# Mutating a nanobody against an alpha-glucosidase C-terminal domain-containing protein

The target was an alpha-glucosidase C-terminal domain-containing protein from Jeotgalibaca porci.

Target sequence: NVEKEIADGKIFPYYQKLIQLRKEMPLISDGSYKGILLDDKEVYAYVREKDGQRLLVLNHFYGTDYTLTLPEEYVDEAAEVVIGNYETACLQKEMTLRPYETVAFLLK

Starting nanobody, numbered sequentially along the chain: QVQLQESGGGLVQPGGSLRLSCAASGSISSLESMGWYRQPPGKQREWVATIPRPGKKFYADSVKGRFAISRDNAKNTVYLQMNDLKPEDTAVYYCNAQNDLLNSWGQGTQVTVSS

Folding the sequences together gives this model.
């Protein structure tokens, strides 16, 4: 759903950034997988892990604001946004995901 | 790299049913979220349904209750059962596979609902 938030003339730079990330972070292409929030009806979320690095990915499939409670083990105010379809995002216990928001955080 | 091939499209009368299939091949991971989008004539591509795991499914409001998505991970295939089809369901239907934030797309299969 990231494509819905990228204007026609902006898709190529975003795509190049994704390709670069896969080259630079084996975690994105080669890491393990653990699903989280398995019963959530609007969000698909998971964690990738390799060599002690963890990537948390959140995907919101609906067009209204949606608030969820993040499991405590993934709350990380120092987490870095690796990529997302909104310009800013923060990883906190009570998260509100915006319409169609997709975001990936590198956990510390 | 994932390669996707859709099948099962065709011409059907309103109220009818079709079942779309999408076979994935190439560098496939069971981690990929699979789904369906469609592009109605003269309109932008719109989301239809996504199945990240067999027990977790998401649907656009316009198709809830009429369409059912499923997947068979042993065959690397995702299905879209479309029931009670309406003329507004006429579109090219595209299969999608997403791993993290990278999308792969099929070439599309035409579904036409006309009386």
């Amino acid at each position: 759903n990231v494509e819905k938030e990228i204007a026609d003339g902006k898709i190529f730079p975003y795509y190049q950034k994704l390709i670069q990330l896969r080259k630079e972070m084996p975690l994105i292409s080669d890491g393990s997988y653990k699903g989280i929030l398995l019963d959530d009806k609007e969000v698909y979320a998971y964690v990738r892990e390799k060599d002690g690095q963890r990537l948390l990915v959140l995907n919101h499939f609906y067009g209204t604001d949606y608030t969820l409670t993040l499991p405590e083990e993934y709350v990380d105010e120092a987490a870095e946004v690796v990529i997302g379809n909104y310009e800013t995002a923060c990883l906190q216990k009570e998260m509100t995901l915006r319409p169609y928001e997709t975001v990936a955080f590198l956990l510390k | 790299q994932v390669q996707l091939q859709e099948s099962g499209g065709g011409l059907v009368q309103p109220g009818g049913s079709l079942r779309l299939s999408c076979a994935a091949s190439g560098s496939i991971s069971s981690l990929e979220s699979m789904g369906w989008y469609r592009q109605p004539p003269g309109k932008q591509r719109e989301w239809v349904a996504t199945i990240p795991r067999p027990g977790k499914k998401f649907y656009a409001d316009s198709v809830k209750g009429r369409f059912a998505i499923s997947r068979d991970n042993a065959k690397n295939t995702v299905y879209l059962q479309m029931n009670d089809l309406k003329p507004e369901d006429t579109a090219v239907y595209y299969c999608n596979a997403q791993n993290d934030l990278l999308n792969s797309w099929g070439q599309g299969t035409q579904v036409t609902v006309s009386s």

All structures and binding outcomes here were predicted from modeled complexes, and none was measured.

## The CDR2 and CDR3 loops

Trial 1 made four binder mutations: P52R, K56V, F58L and D100N. P52 had touched target Y44, K56 had hydrogen-bonded to the target backbone at L37, L38, D40 and V43, F58 had rested against target K41, E42, Y44, F61 and Y62, and D100 had formed a salt bridge with target R48. The variant was predicted to bind worse. The model could not place it reliably, so its contacts offered no explanation.

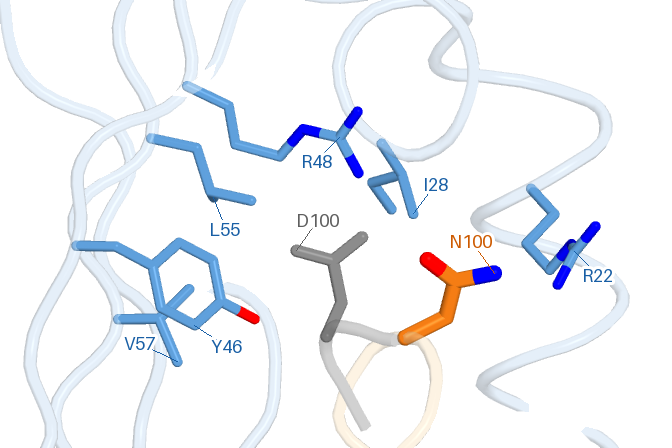
Binder D100N near target R22, I28 and R48, with the old side chain gray, the new one orange and target residues blue. Each close-up shows one of several predicted models, with close polar atoms joined by dashes; some don't hold up in repeat predictions, and the text doesn't count them.

Trial 2 combined K56Q, F58Q, L101I and N103Q. Binder L101 had only grazed target L18 and I83, and N103 target Y15. This was a predicted loss, again with no dependable pose. Giving up the lysine's charge or the phenylalanine's ring may have contributed.

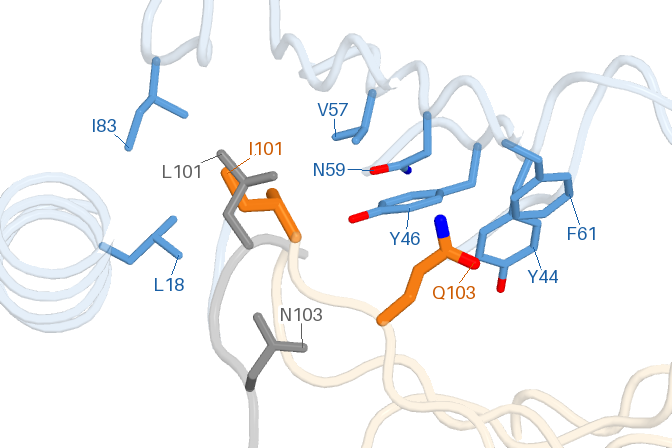
Binder L101I and N103Q near target L18, Y46, V57 and I83.

Trial 3 introduced L31N, K56I, L102I and N103R. Binder L31 had no lasting contact, while L102 had leaned on target Y15 and R22. The variant was less likely to bind, by the model, and the starting design stayed. Its placement was uncertain, but isoleucine's side chain cannot donate hydrogen bonds as lysine's does, one possible cost.

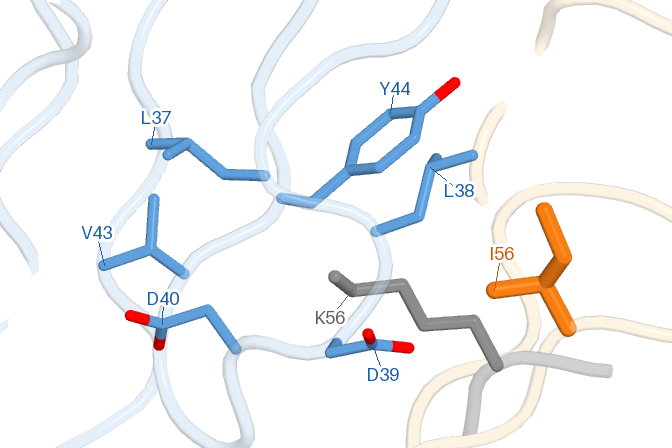
Binder K56I beside target L37, L38, D40 and V43.

Trial 4 made P52T alone, at the proline lying against target Y44. The predicted gain was large, and this became the best design so far. T52 still met Y44, and binder F58 lost its contact with target Y62, so the contacts did not explain the gain. Removing proline's backbone constraint may have let CDR2 settle more comfortably.

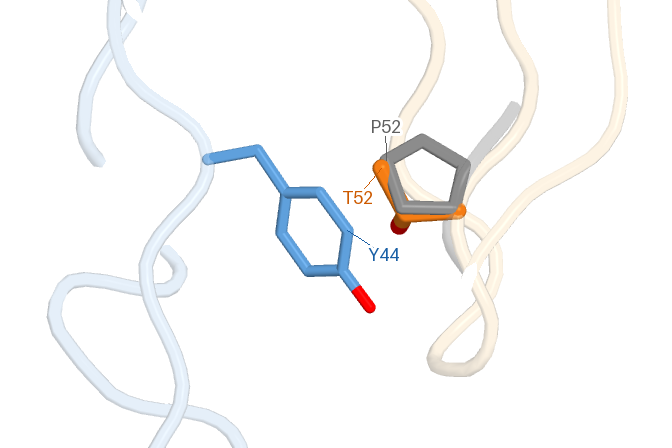
Binder P52T next to target Y44.

Trial 5 added R53I, P54Y, Y59L and L102K. Binder R53 had touched target Y33, P54 target L38 and Y44, and L102 target Y15, L18 and R22, while Y59's backbone had bonded to target Y62. The set was predicted to be very harmful. I53 and L59 kept their contacts and Y54 reached target Y33, G35 and L38, but K102 held onto nothing. A charge may have been ill suited to that largely nonpolar helix surface.

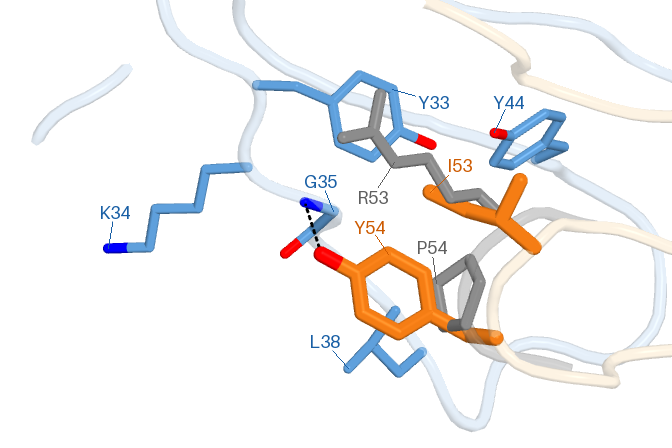
Binder P54Y and R53I with target Y33, G35 and L38.

Trial 6 tested S33N, F58Y, L101I and L102P. Binder S33 had brushed target Y44, F58 had covered target K41 through Y44 and F61, and L101 had sat among target L18, I28 and V57, beside L102. Predicted binding was much worse, with no trustworthy pose. Proline could have distorted CDR3, although no mutation was isolated.

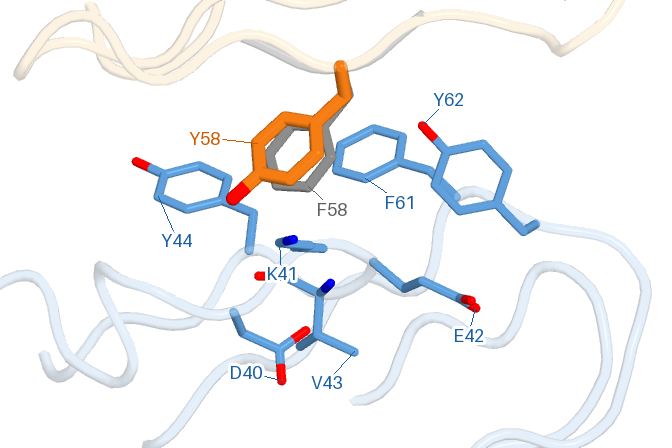
Binder F58Y near target K41, E42, Y44 and F61, with the variant overlaid on the earlier pose.

Trial 7 brought R53E, P54D, Q98I and D100G. R53 and P54 had lain against target Y33, L38 and Y44, binder Q98 had skimmed target Y46, and D100 had formed salt bridges with target R22 and R48. The variant was predicted to bind better, and all four mutations were carried forward. E53 still touched target Y33, D54 hydrogen-bonded to it, and G100's backbone bonded to target R22. I98 had no stable partner, while binder E32 gained contact with target Y44. The salt bridges were apparently dispensable in this combination.

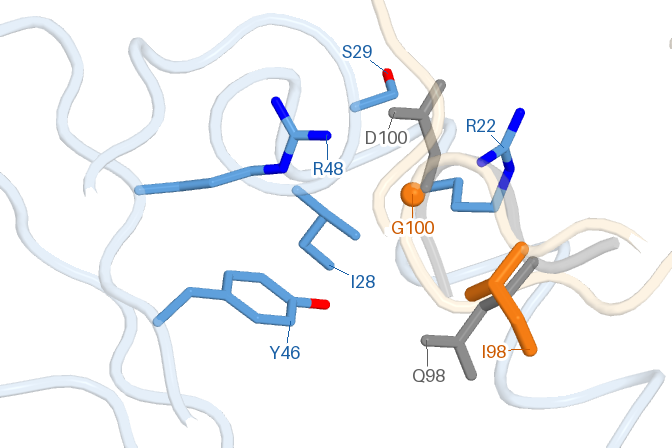
Binder D100G and Q98I near target R22, Y46 and R48.

Trial 8 made S29D, T50V, F58H and N103H. Binder S29 had bonded to the backbone of the target's own S29, T50 and F58 had shared target F61, and N103 had grazed target Y15. A large predicted loss followed. D29 paired with target R22 and H103 bonded to target N59, but V50 scarcely reached F61, H58 moved to target L38, and binder D54 lost its hydrogen bond. The new polar contacts probably could not replace the lost packing.

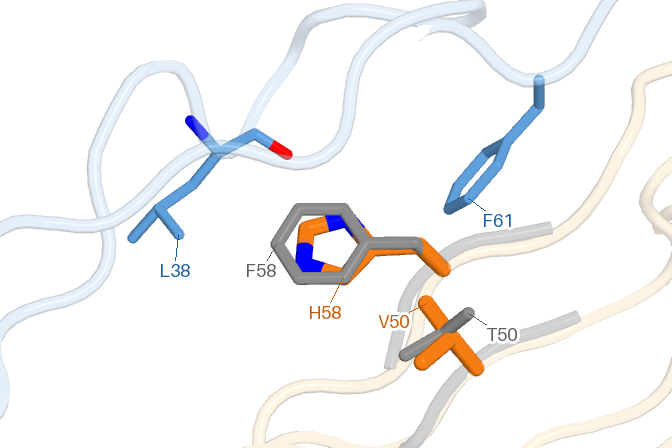
Binder F58H and T50V with target L38 and F61, the old binder overlaid on the new pose.

## The L18 pocket and the target's tyrosines

Trial 9 isolated L101I, at the leucine in the pocket formed by target L18, I28 and V57. By the model, this variant was far less likely to bind. The binder shifted, leaving I101 against target L18 and I83 and breaking the hydrogen bonds from binder E32 to target Y46 and from binder N99 to target R22. Isoleucine is as large as leucine but branches nearer the backbone, so shape was the likely problem.

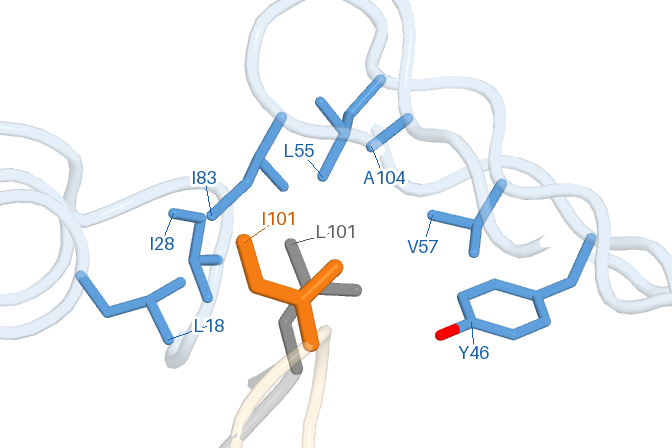
Binder L101I among target L18, I28, V57 and I83.

Trial 10 joined G100D, L101I and L102Y. G100 had bonded to target R22, L101 had occupied the pocket, and L102 had touched target L18, I19 and R22. The predicted loss was large. In a shifted pose, D100 paired with target R48, but I101 only brushed R22 and Y102 found no steady partner. A salt bridge seemed a poor exchange for the packing of both leucines.

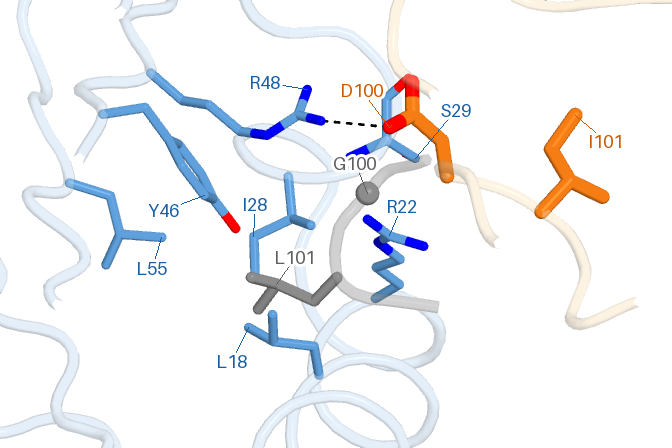
Binder G100D and L101I near target L18, R22 and R48.

Trial 11 made only D54L, where the aspartate had hydrogen-bonded to target Y33 and rested on Y33 and L38. It was predicted to bind much worse. L54 kept only L38, and binder E32 lost its bond to target Y46, although binder R45 gained a salt bridge with target E3. Leucine's inability to bond to the tyrosine was a plausible cause.

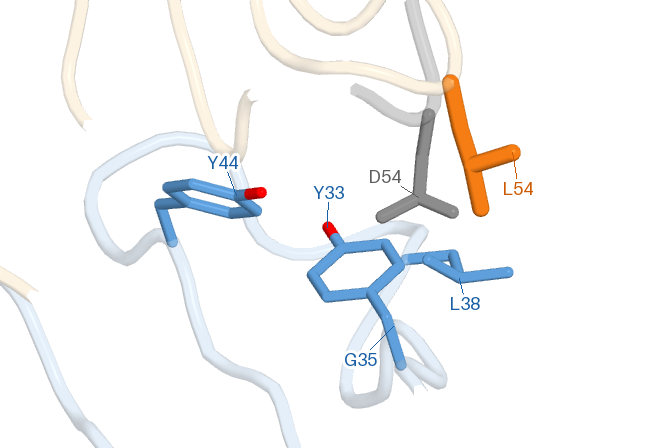
Binder D54L beside target Y33 and L38.

Trial 12 tested Y59S, at a residue whose backbone bonded to target Y62. The mutation was predicted to be harmless, though no improvement, and was not kept. S59 made the same bond, which presumably needed no particular side chain.

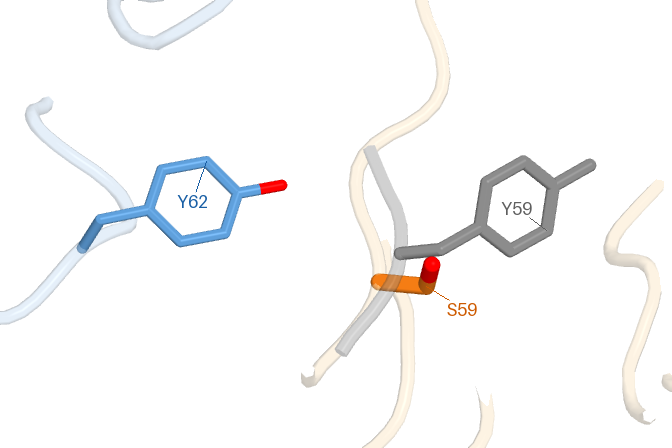
Binder Y59S next to target Y62.

Trial 13 made L101W, replacing the leucine that touched target L18, I28 and V57. Predicted binding was about the same, so leucine stayed. W101 kept those contacts, reached target L55, I83 and A104, and hydrogen-bonded to target Y46. The pocket apparently had room for a large ring, but the contacts did not explain why it brought no benefit.

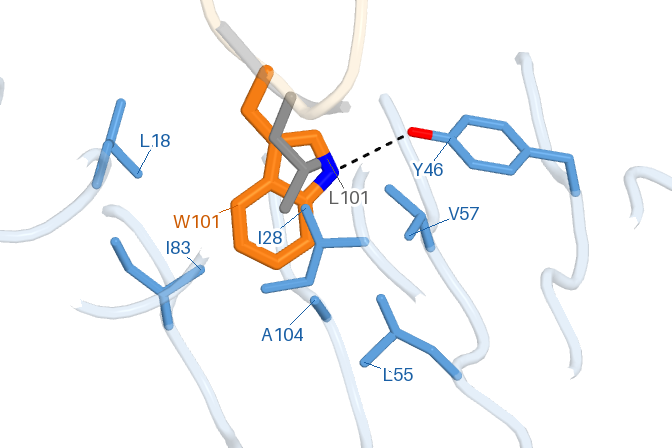
Binder W101, from L101W, among target L18, I28, Y46, V57 and I83.

Trial 14 combined S33M, K57L and L101F. Binder S33 had barely reached target Y44, binder K57 had no lasting contact, and L101 had sat in the pocket. The combination was predicted to be helpful and became the best design so far. M33 lay against target Y44 and F61, L57 stayed free, and F101 added target I83, T102 and A104 to leucine's contacts. Binder N99 also engaged target S29. Fuller nonpolar packing at either 33 or 101 could have produced the gain.

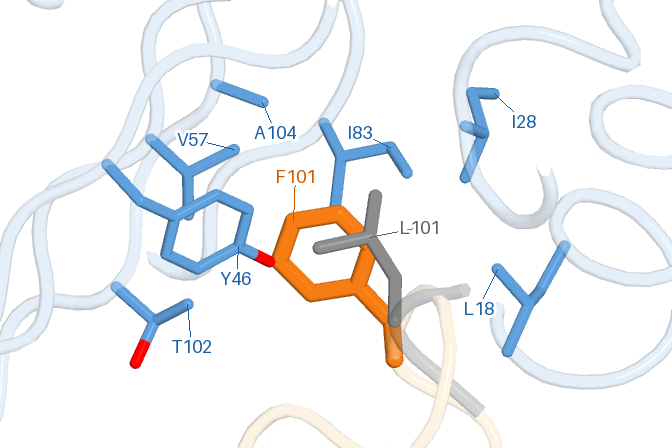
Binder L101F among target L18, I28, V57, I83, T102 and A104.

## The aromatic patch and the target's arginines

Trial 15 introduced T52S, F58V, Y59W and L102A. T52 and F58 had met the target's aromatic patch of Y44, F61 and Y62, binder Y59 had bonded to Y62, and L102 had lain along target Y15, L18, I19 and R22. The variant was far less likely to bind, by the model, and had no reliable placement. Shrinking both F58 and L102 may have removed too much packing surface.

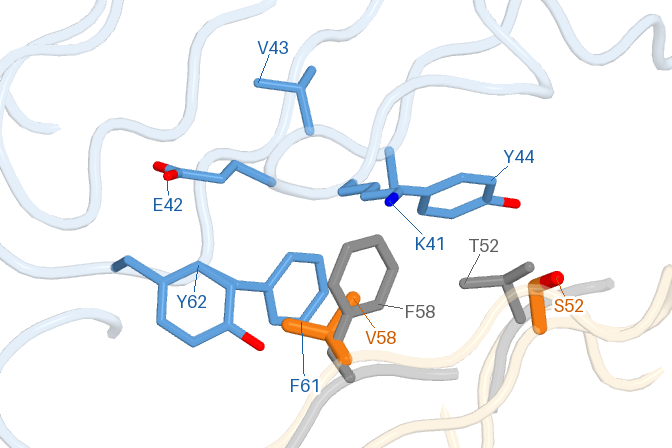
Binder F58V and T52S near target Y44, F61 and Y62, with the variant overlaid on the earlier pose.

Trial 16 made D54Y, F58D, N99Y and L102V. D54 had bonded to target Y33 and N99 to target R22 and S29, while F58 and L102 had covered the patch and the helix. These mutations were predicted to be very harmful. No clear pose emerged, but an aspartate at 58 would plausibly fit badly beside target E42 and the aromatic rings.

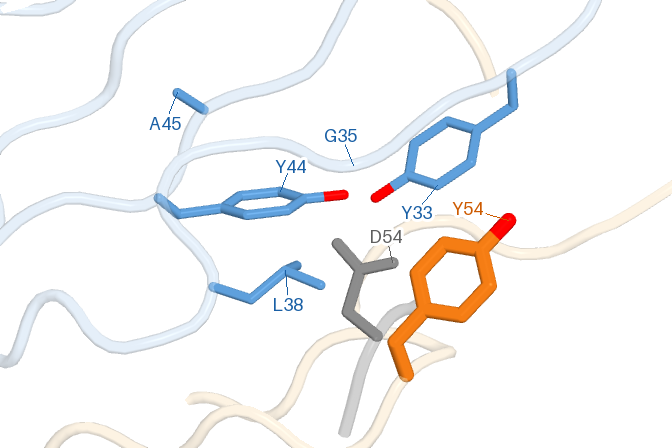
Binder D54Y near target Y33, G35 and L38, with the variant overlaid on the earlier pose.

Trial 17 tested E32Y, T50Y, Y59F and F101S. Binder E32 had touched target Y44 and Y46 and paired with target R48, T50 had met target F61, Y59 had bonded to target Y62, and F101 had filled the pocket. The result was a large predicted loss. The binder moved, Y32 made a hydrogen bond in place of the salt bridge, and S101 turned to target R22, which binder N99 released. Y50 and F59 kept their partners. Emptying the pocket probably contributed.

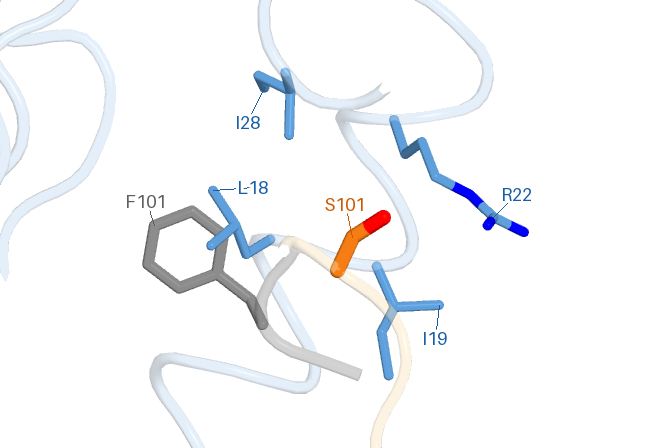
Binder F101S with target L18, R22 and I28, the old binder overlaid on the new pose.

Trial 18 brought S30G, N99R, G100D and F101L. Binder S30's backbone had bonded to target R48, N99 and G100 had held target R22, and F101 had occupied the pocket. This variant was predicted to bind worse. D100 formed salt bridges with both arginines, but G30 and R99 had no stable contacts, and L101 reached only target L18, I28 and V57. The charge pairs seemingly did not make up for those losses.

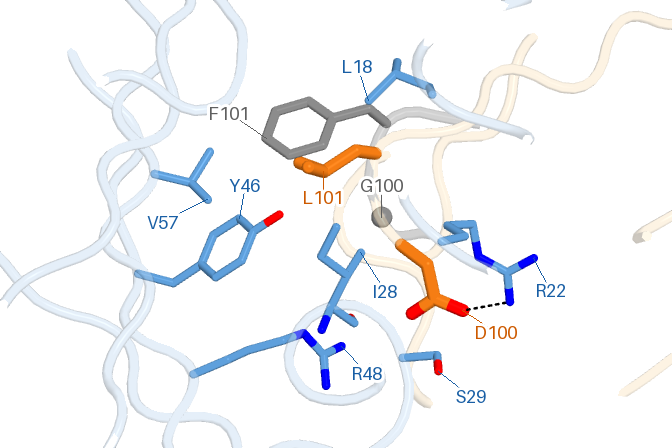
Binder F101L and G100D near target L18, R22, I28 and R48.

Trial 19 made Y59H, at the residue bonded through its backbone to target Y62. Predicted binding was essentially unchanged, and tyrosine was retained. H59 preserved the bond, again suggesting that this side chain mattered little.

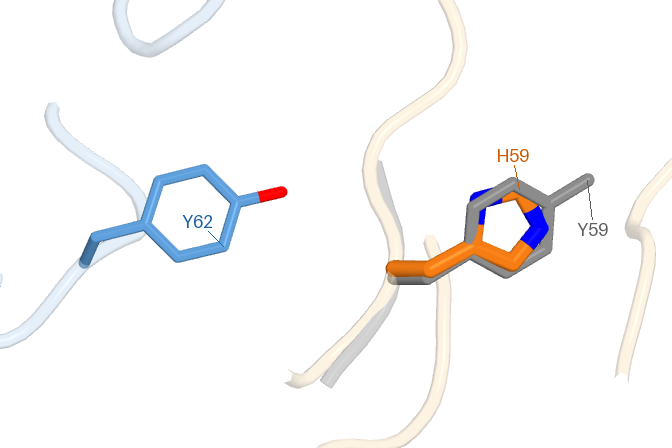
Binder Y59H next to target Y62.

## The whole interface

The best design overall came from trial 14 and was predicted to bind far better than the start, with a confidently modeled interface. It carried S33M, P52T, R53E, P54D, K57L, Q98I, D100G and L101F.

Final sequence: QVQLQESGGGLVQPGGSLRLSCAASGSISSLEMMGWYRQPPGKQREWVATITEDGKLFYADSVKGRFAISRDNAKNTVYLQMNDLKPEDTAVYYCNAINGFLNSWGQGTQVTVSS

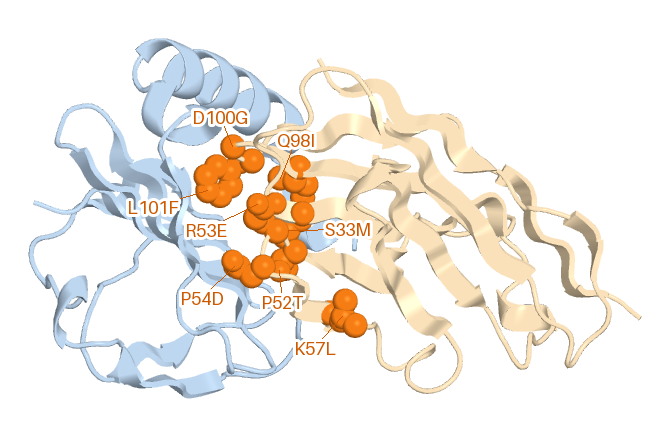
The final complex, with the target pale blue, the binder pale orange and side chains that differ from the start as orange spheres.

The clearest preferences came from single mutations. The predictions favored threonine over proline at binder position 52, against target Y44, and hydrogen-bonding aspartate over leucine at 54, beside target Y33. At 101 they favored a sizable hydrophobic side chain for the pocket around target L18, I28 and V57. Leucine and tryptophan were comparable, phenylalanine belonged to the best combination, and isoleucine was strongly disfavored.

Other preferences were less certain because they rested on grouped mutations. On the binder, the predictions favored F58 and M33 on the aromatic patch, K56 donating hydrogen bonds to the target backbone, and L102 along the helix. They also favored E32 facing target R48, and N99 and G100 bonding to target R22. Position 59 bonded through its backbone and tolerated substitution. The changes to avoid, by the model, were replacing K56, F58 or L102, putting isoleucine or a small polar residue at 101, and gaining salt bridges at the expense of nonpolar packing.